Engineer: The target is a DUF4128 domain-containing protein from Enterobacterales.

Target sequence: MIPDITTALEAMLGLWADSEGVPVAWDNIQFDPPGDGLYLISHDMPAQPYSIDMAGGCRVYPGVYQVTVVAPAGGGKSQARALARLVAGLFPENQEIPGDGFTAWVTSPPAIFSGIPDGVSYSIPVSINYRADISA

Starting minibinder sequence: SFLSKNSPRRVRPFVRIFVRILARNYNDNGSYAGAFAQFSDDSLYDILDRFRDYADDHGLDDLDDDLDEFEYILDAMEAAA

Predicted structure:
């Protein structure tokens, strides 16, 4: 009934990241950041679902998937931006995302935001707007 | 980690839809596009191997045709490069 879009998004990111050797901090799972390397933070932000069919045949489940690229302070800014571009390219506008009995898709071009320095790290947020339309 | 953390109930339909999307991309473009262009060739073969290992470990023989199609597309793209 309710689509598990988070698992679908994380499956796409994780399949890519595992094969490319990029560590990912998943929500609610212990993660030991690499001391000298880049990593990603996965964070899904589902928005309020709504209906588009007065007959009750279709529901929309929208949201924002944020993947943050983290690099150690004092280096890796160009590598962090390159990695952010690869992540954004994994979720281009109109990209279909396979799910458990449904397909979601990216509804806008991904946004790569300005890097945020924190005395120990440098972070680049990548925001991905998505939705799934589910027949009821 | 998706494969290690999820049961066949979730993994089977994901793999099937993943391959369907890849195949449509190949049939429409004759090349990798969208998300699949971000994967290196080595990464896509690694993913195929992990899908096959998962299917073998869980007795998901119904994925054999899908995974054969996945491999065919990868081989075709490598030969064209």
């Amino acid at each position: 009934m309710i689509p598990d879009i988070t698992t679908a998004l994380e499956a796409m990111l994780g399949l890519w990241a595992d094969s490319e050797g990029v560590p990912v901090a998943w929500d609610n799972i212990q993660f030991d950041p690499p001391g000298d390397g880049l990593y990603l933070i996965s964070h899904d932000m589902p928005a309020q679902p709504y209906s588009i069919d007065m007959a009750g045949g279709c529901r929309v489940y929208p949201g924002v998937y944020q993947v943050t690229v983290v690099a150690p302070a004092g280096g890796g800014k160009s590598q962090a931006r390159a990695l952010a571009r690869l992540v954004a390219g994994l979720f281009p506008e109109n990209q279909e995302i396979p799910g458990d009995g449904f397909t979601a898709w990216v509804t806008s071009p991904p946004a790569i935001f300005s890097g945020i320095p924190d005395g120990v790290s440098y972070s680049i947020p990548v925001s991905i707007n998505y939705r799934a339309d589910i027949s009821a | 980690s998706f494969l290690s953390k999820n049961s066949p109930r979730r993994v089977r339909p994901f793999v099937r839809i993943f391959v369907r999307i890849l195949a449509r991309n190949y049939n429409d473009n004759g090349s990798y596009a969208g998300a699949f262009a971000q994967f290196s060739d080595d990464s896509l073969y690694d993913i195929l191997d992990r899908f096959r290992d998962y299917a073998d470990d869980h007795g998901l023989d119904d994925l054999d045709d899908d995974l054969d199609e996945f491999e065919y597309i990868l081989d075709a793209m490598e030969a064209a490069a």

Analyst: All structures and binding effects discussed here are predictions, not measurements.

Engineer: Does the binder edit pair K5R/F14I help or harm binding?

Analyst: It helps greatly in the prediction and becomes the current lead. In the binder's first helix, F14 lies against target A11, L15 and P98, while the smaller I14 keeps only A11. Binder position 5 grazes target I29 either way. Binder F2 gains target E10, G14 and L15, though binder R10 loses its salt bridge to target D4. Better seating of the N-terminal loop may explain the gain, but neither edit can be credited alone.

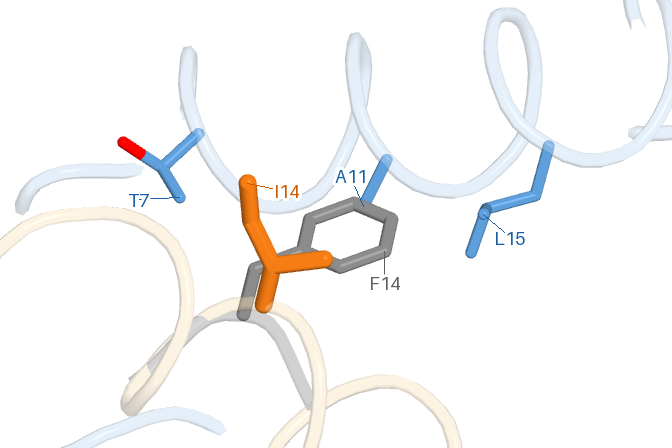
F14I near target T7, A11 and L15 (blue), with the old side chain (gray) overlaid on the pose of the new (orange). These views use one predicted model apiece and draw its polar contacts as dashes; the text counts only contacts that most of the models share.

Engineer: Does adding I17N leave binding better or worse?

Analyst: Better, as modelled, so it joins the current lead. This first-helix residue trades contact with target A8 for contact with P98 and a hydrogen bond to the G99 backbone. Its amide plausibly anchors the helix there. Binder R5 and R10 also gain salt bridges to target E10 and D4.

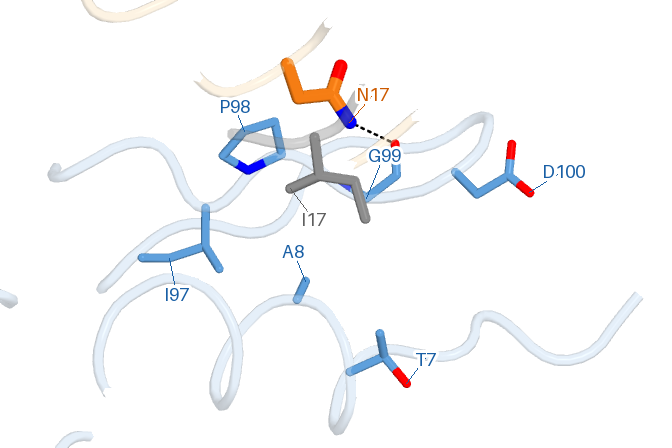
I17N with target A8, P98 and G99.

Engineer: Is F2W beneficial for engaging the target?

Analyst: No, it is predicted to be inconsequential, so F2 stays. Both rings rest on target E10, A11, G14 and W26, and the binder's backbone hydrogen bond to target D18 persists. Tryptophan loses target L15, and its extra bulk finds no new partner.

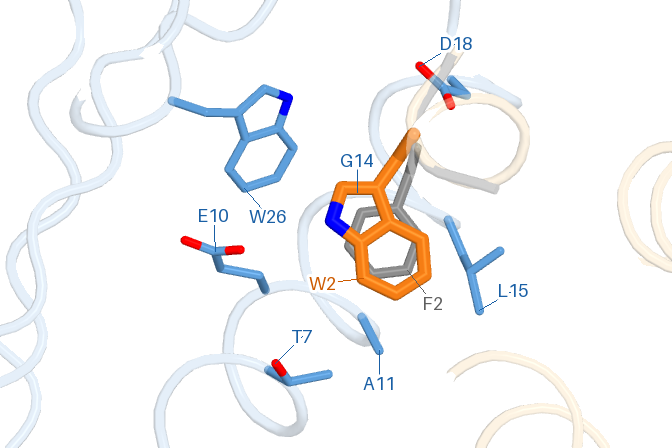
F2W among target E10, A11, G14, L15 and W26.

Engineer: Would R20F be expected to raise or lower binding?

Analyst: Neither, most likely, and the current lead stands. R20, in the binder's first helix, forms a salt bridge with target E96, whereas phenylalanine makes no lasting contact. That bridge appears dispensable.

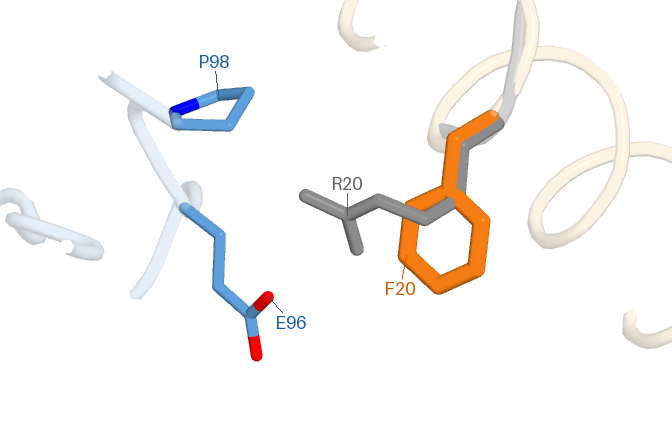
R20F beside target E96 and P98.

Engineer: Is S43T better, worse or the same as the current lead?

Analyst: Worse, by prediction, so it is dropped. S43, in the binder's second helix, hydrogen-bonds to target S19 and E20. Threonine keeps the E20 bond but merely leans on S19. Its added methyl may hinder placement of the hydroxyl.

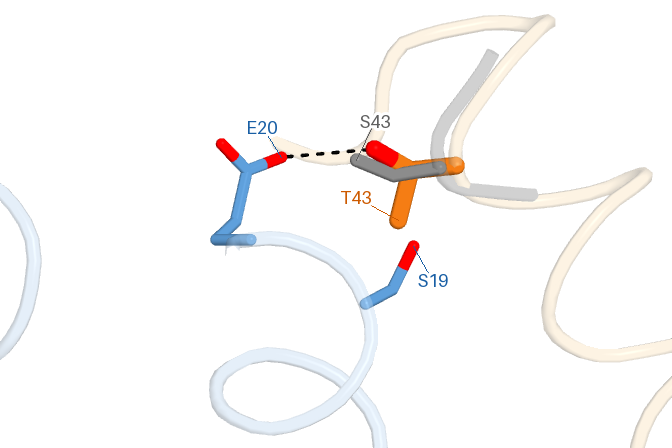
S43T beside target S19 and E20.

Engineer: Does S43A/F51W hold the target more tightly?

Analyst: Seemingly not; its predicted grip loosens sharply, and both edits are discarded. Alanine has no hydroxyl to bond with target S19 and E20. Binder position 51 still touches target L15, but binder L3 no longer does. Lost hydrogen bonds, a bulkier ring or both could be responsible.

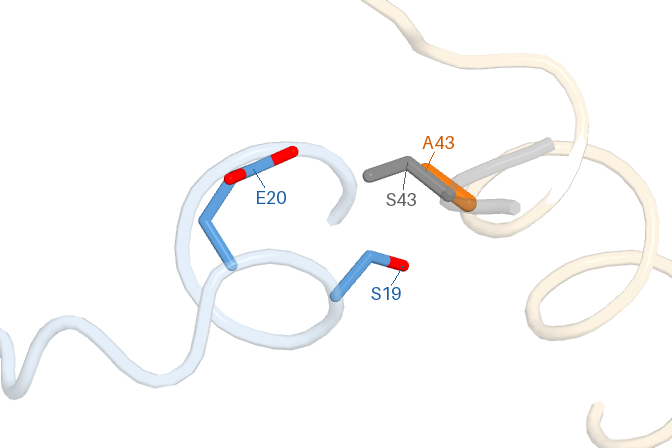
S43A beside target S19 and E20.

Engineer: Tell me plainly whether R20V helps or harms.

Analyst: Neither, really, in the model, so R20 stays. Like phenylalanine, valine gives up the salt bridge to target E96 without replacing it, again suggesting that this position contributes little.

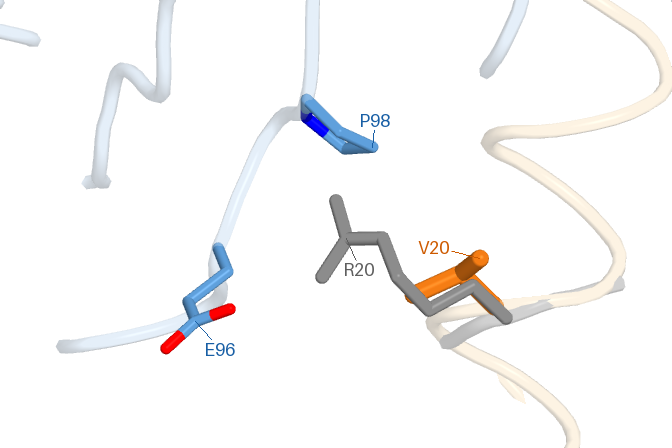
R20V near target E96 and P98.

Engineer: Does F39V leave binding better or worse?

Analyst: Far worse, as computed, so F39 is kept. From the binder's middle loop, its ring spans target W16 and L90, while valine reaches only W16. Neighbouring binder Q38 also loses target L90 and its backbone hydrogen bond to target W16. This hydrophobic patch seems to need a large side chain to seat the loop.

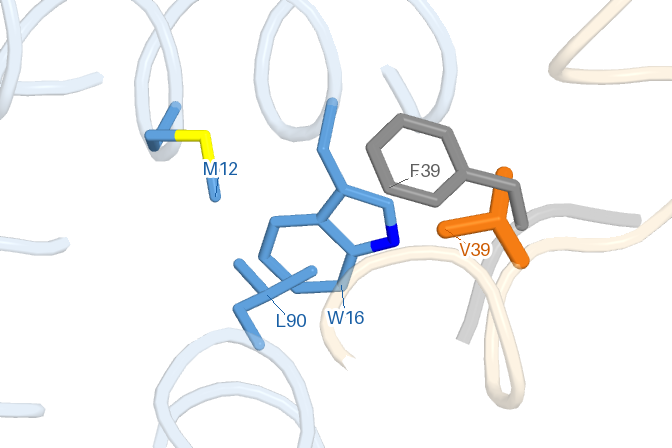
F39V with target M12, W16 and L90.

Engineer: Can I21E be regarded as beneficial?

Analyst: No, predicted binding is about equal, and the current lead is unchanged. Binder I21, in the first helix, touches target E96 and P98. Glutamate keeps P98 but brings a negative charge close to E96. The contacts don't explain why that is tolerated.

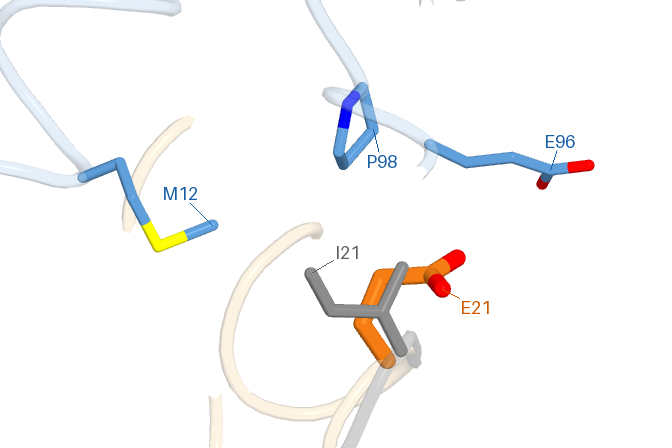
I21E with target M12, E96 and P98.

Engineer: Would F18Y be expected to raise or lower binding?

Analyst: Lower it, most likely, so it is left out. This first-helix ring stays against target L15, and the new hydroxyl bonds to the target's A11 backbone. Taking that hydroxyl out of water may cost more than the bond repays.

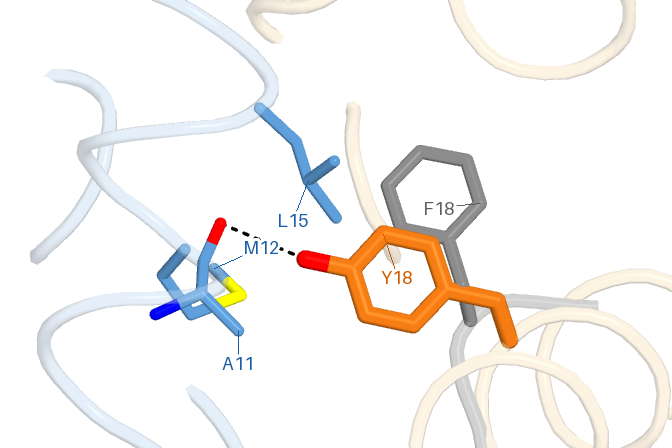
F18Y with target A11, M12 and L15.

Engineer: Is F2Y/F18Y better, worse or the same as the current lead?

Analyst: Far worse in the prediction, and neither edit is kept. Binder Y2 retains phenylalanine's contacts and bonds to the target's A11 backbone, while binder Y18 only touches target L15. The salt bridges to target E10 and D4 disappear. Since F18Y alone costs less, F2Y probably adds a penalty, at least in this pairing.

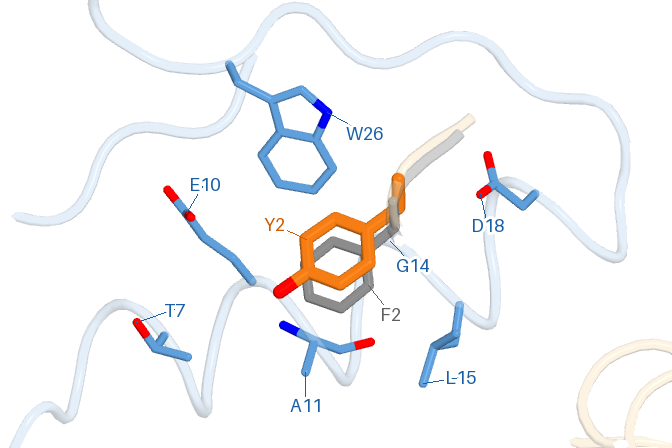
F2Y among target E10, A11, G14, L15 and W26.

Engineer: Does F18P/D46N hold on more tightly?

Analyst: Seemingly not; its modelled grip is much looser, so the current lead stands. Beforehand, binder F18 touches target L15, and binder D46, in the second helix, touches target S19. The variant cannot be placed reliably, so its contacts are unknown. Proline may disrupt the first helix, but this round cannot separate the edits.

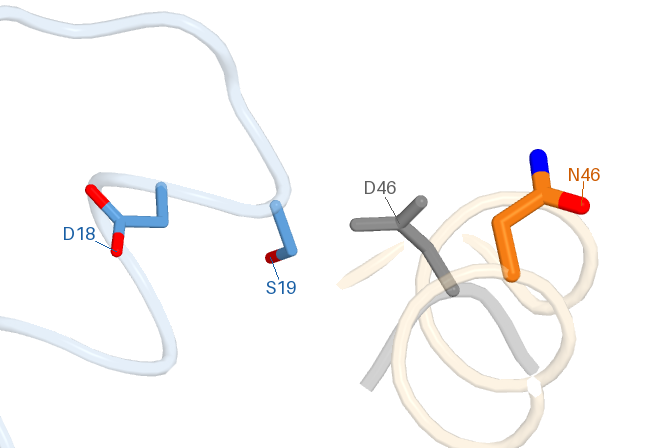
D46N near target D18 and S19, with the variant overlaid on the earlier pose.

Engineer: Does R10Y help or harm?

Analyst: It harms predicted binding severely, so R10 stays. This first-helix arginine forms a salt bridge with target D4, which the uncharged tyrosine hardly reaches. No other contact changes, suggesting that this charge pair matters.

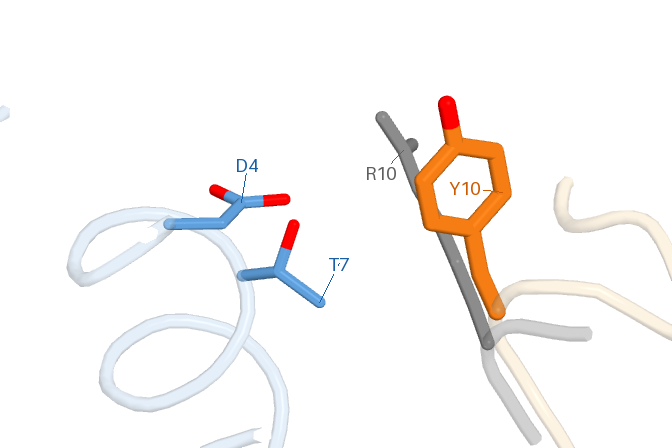
R10Y beside target D4 and T7.

Engineer: Does N17V/A35Q leave binding better or worse?

Analyst: Much worse, as modelled, and the pair is dropped. Valine keeps target P98 but loses the bond to the G99 backbone. In the binder's middle loop, A35 rests on target L90 and Q95, bonding to Q95 through its backbone. Glutamine still meets both, adding target M12 and a bond to the L90 backbone. The lost anchor or crowding in the loop may outweigh those additions.

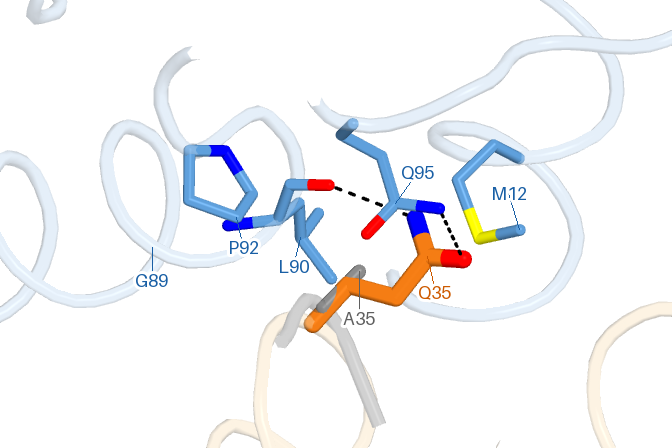
A35Q with target M12, L90 and Q95.

Engineer: Is I21L beneficial for engaging the target?

Analyst: Yes, it is predicted to be beneficial and enters the current lead. Leucine keeps target P98 but leaves target E96, as does binder R20. With no contact gained, the reason is unclear. Since glutamate matches isoleucine here, shape may matter more than hydrophobicity.

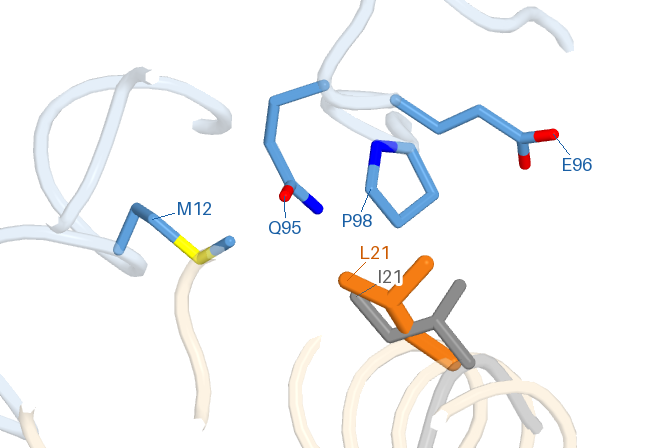
I21L with target M12, Q95, E96 and P98.

Engineer: Would F2W/A35G be expected to raise or lower binding?

Analyst: Lower it, most likely, so neither is kept. Tryptophan again loses target L15. Glycine retains the backbone bond to target Q95 but no longer nestles against L90 and Q95. F2W is neutral on the earlier lead, so suspicion falls on the missing methyl or a more flexible loop.

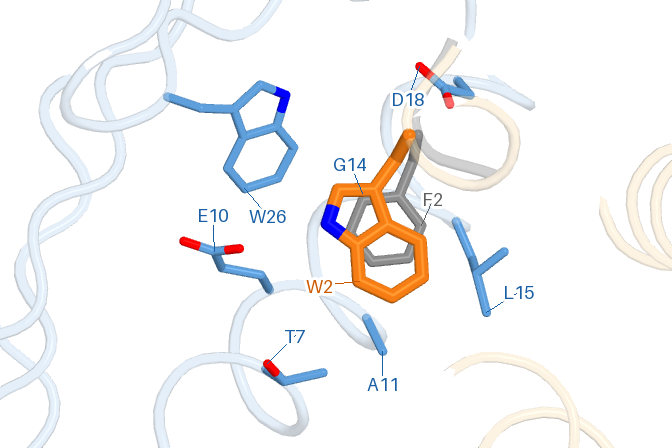
F2W near target A11, L15, D18 and W26.

Engineer: Is F2W alone better, worse or the same on this lead?

Analyst: About the same, by prediction, so F2 remains. Tryptophan keeps all of phenylalanine's target partners except L15. That points more firmly to A35G as the cause of the previous round's loss.

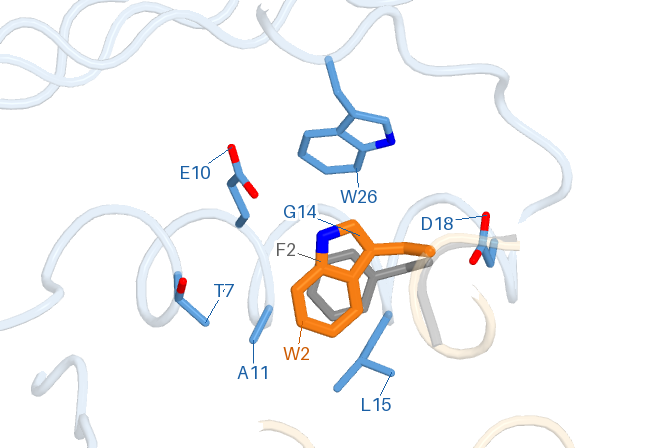
F2W with target E10, G14, L15 and W26.

Engineer: Which design is best overall?

Analyst: The one carrying K5R/F14I/I17N/I21L, predicted to bind far better than the start, with a confidently modelled interface.

Final sequence: SFLSRNSPRRVRPIVRNFVRLLARNYNDNGSYAGAFAQFSDDSLYDILDRFRDYADDHGLDDLDDDLDEFEYILDAMEAAA

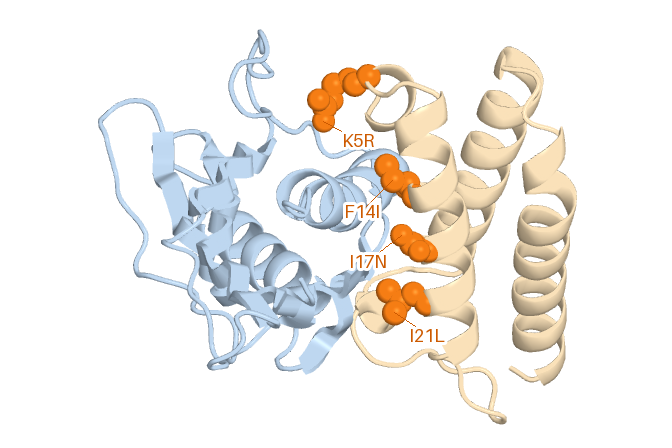
The final complex, with the target pale blue, the binder pale orange and side chains changed from the start as orange spheres.

Engineer: What does this target want from a binder?

Analyst: The predictions favor nonpolar cover for the target helix around A11 and L15, supplied by binder F2, I14, F18 and F51. They also favor a large ring at binder 39 across target W16 and L90, alanine at binder 35 against target L90 and Q95, and leucine at binder 21 on target P98.

The favored polar anchors are binder R10 opposite target D4, binder N17 at the target's G99 backbone, and binder S43 bonding to target S19 and E20. Binder position 20 tolerates both replacements tried, and tryptophan at 2 adds nothing.

In the binder, the predictions argue against tyrosine at 10 or 18, valine at 39, threonine at 43, and probably glycine at 35 and tyrosine at 2. S43A/F51W, F18P/D46N and N17V/A35Q are disfavored as pairs, with each edit's share unresolved.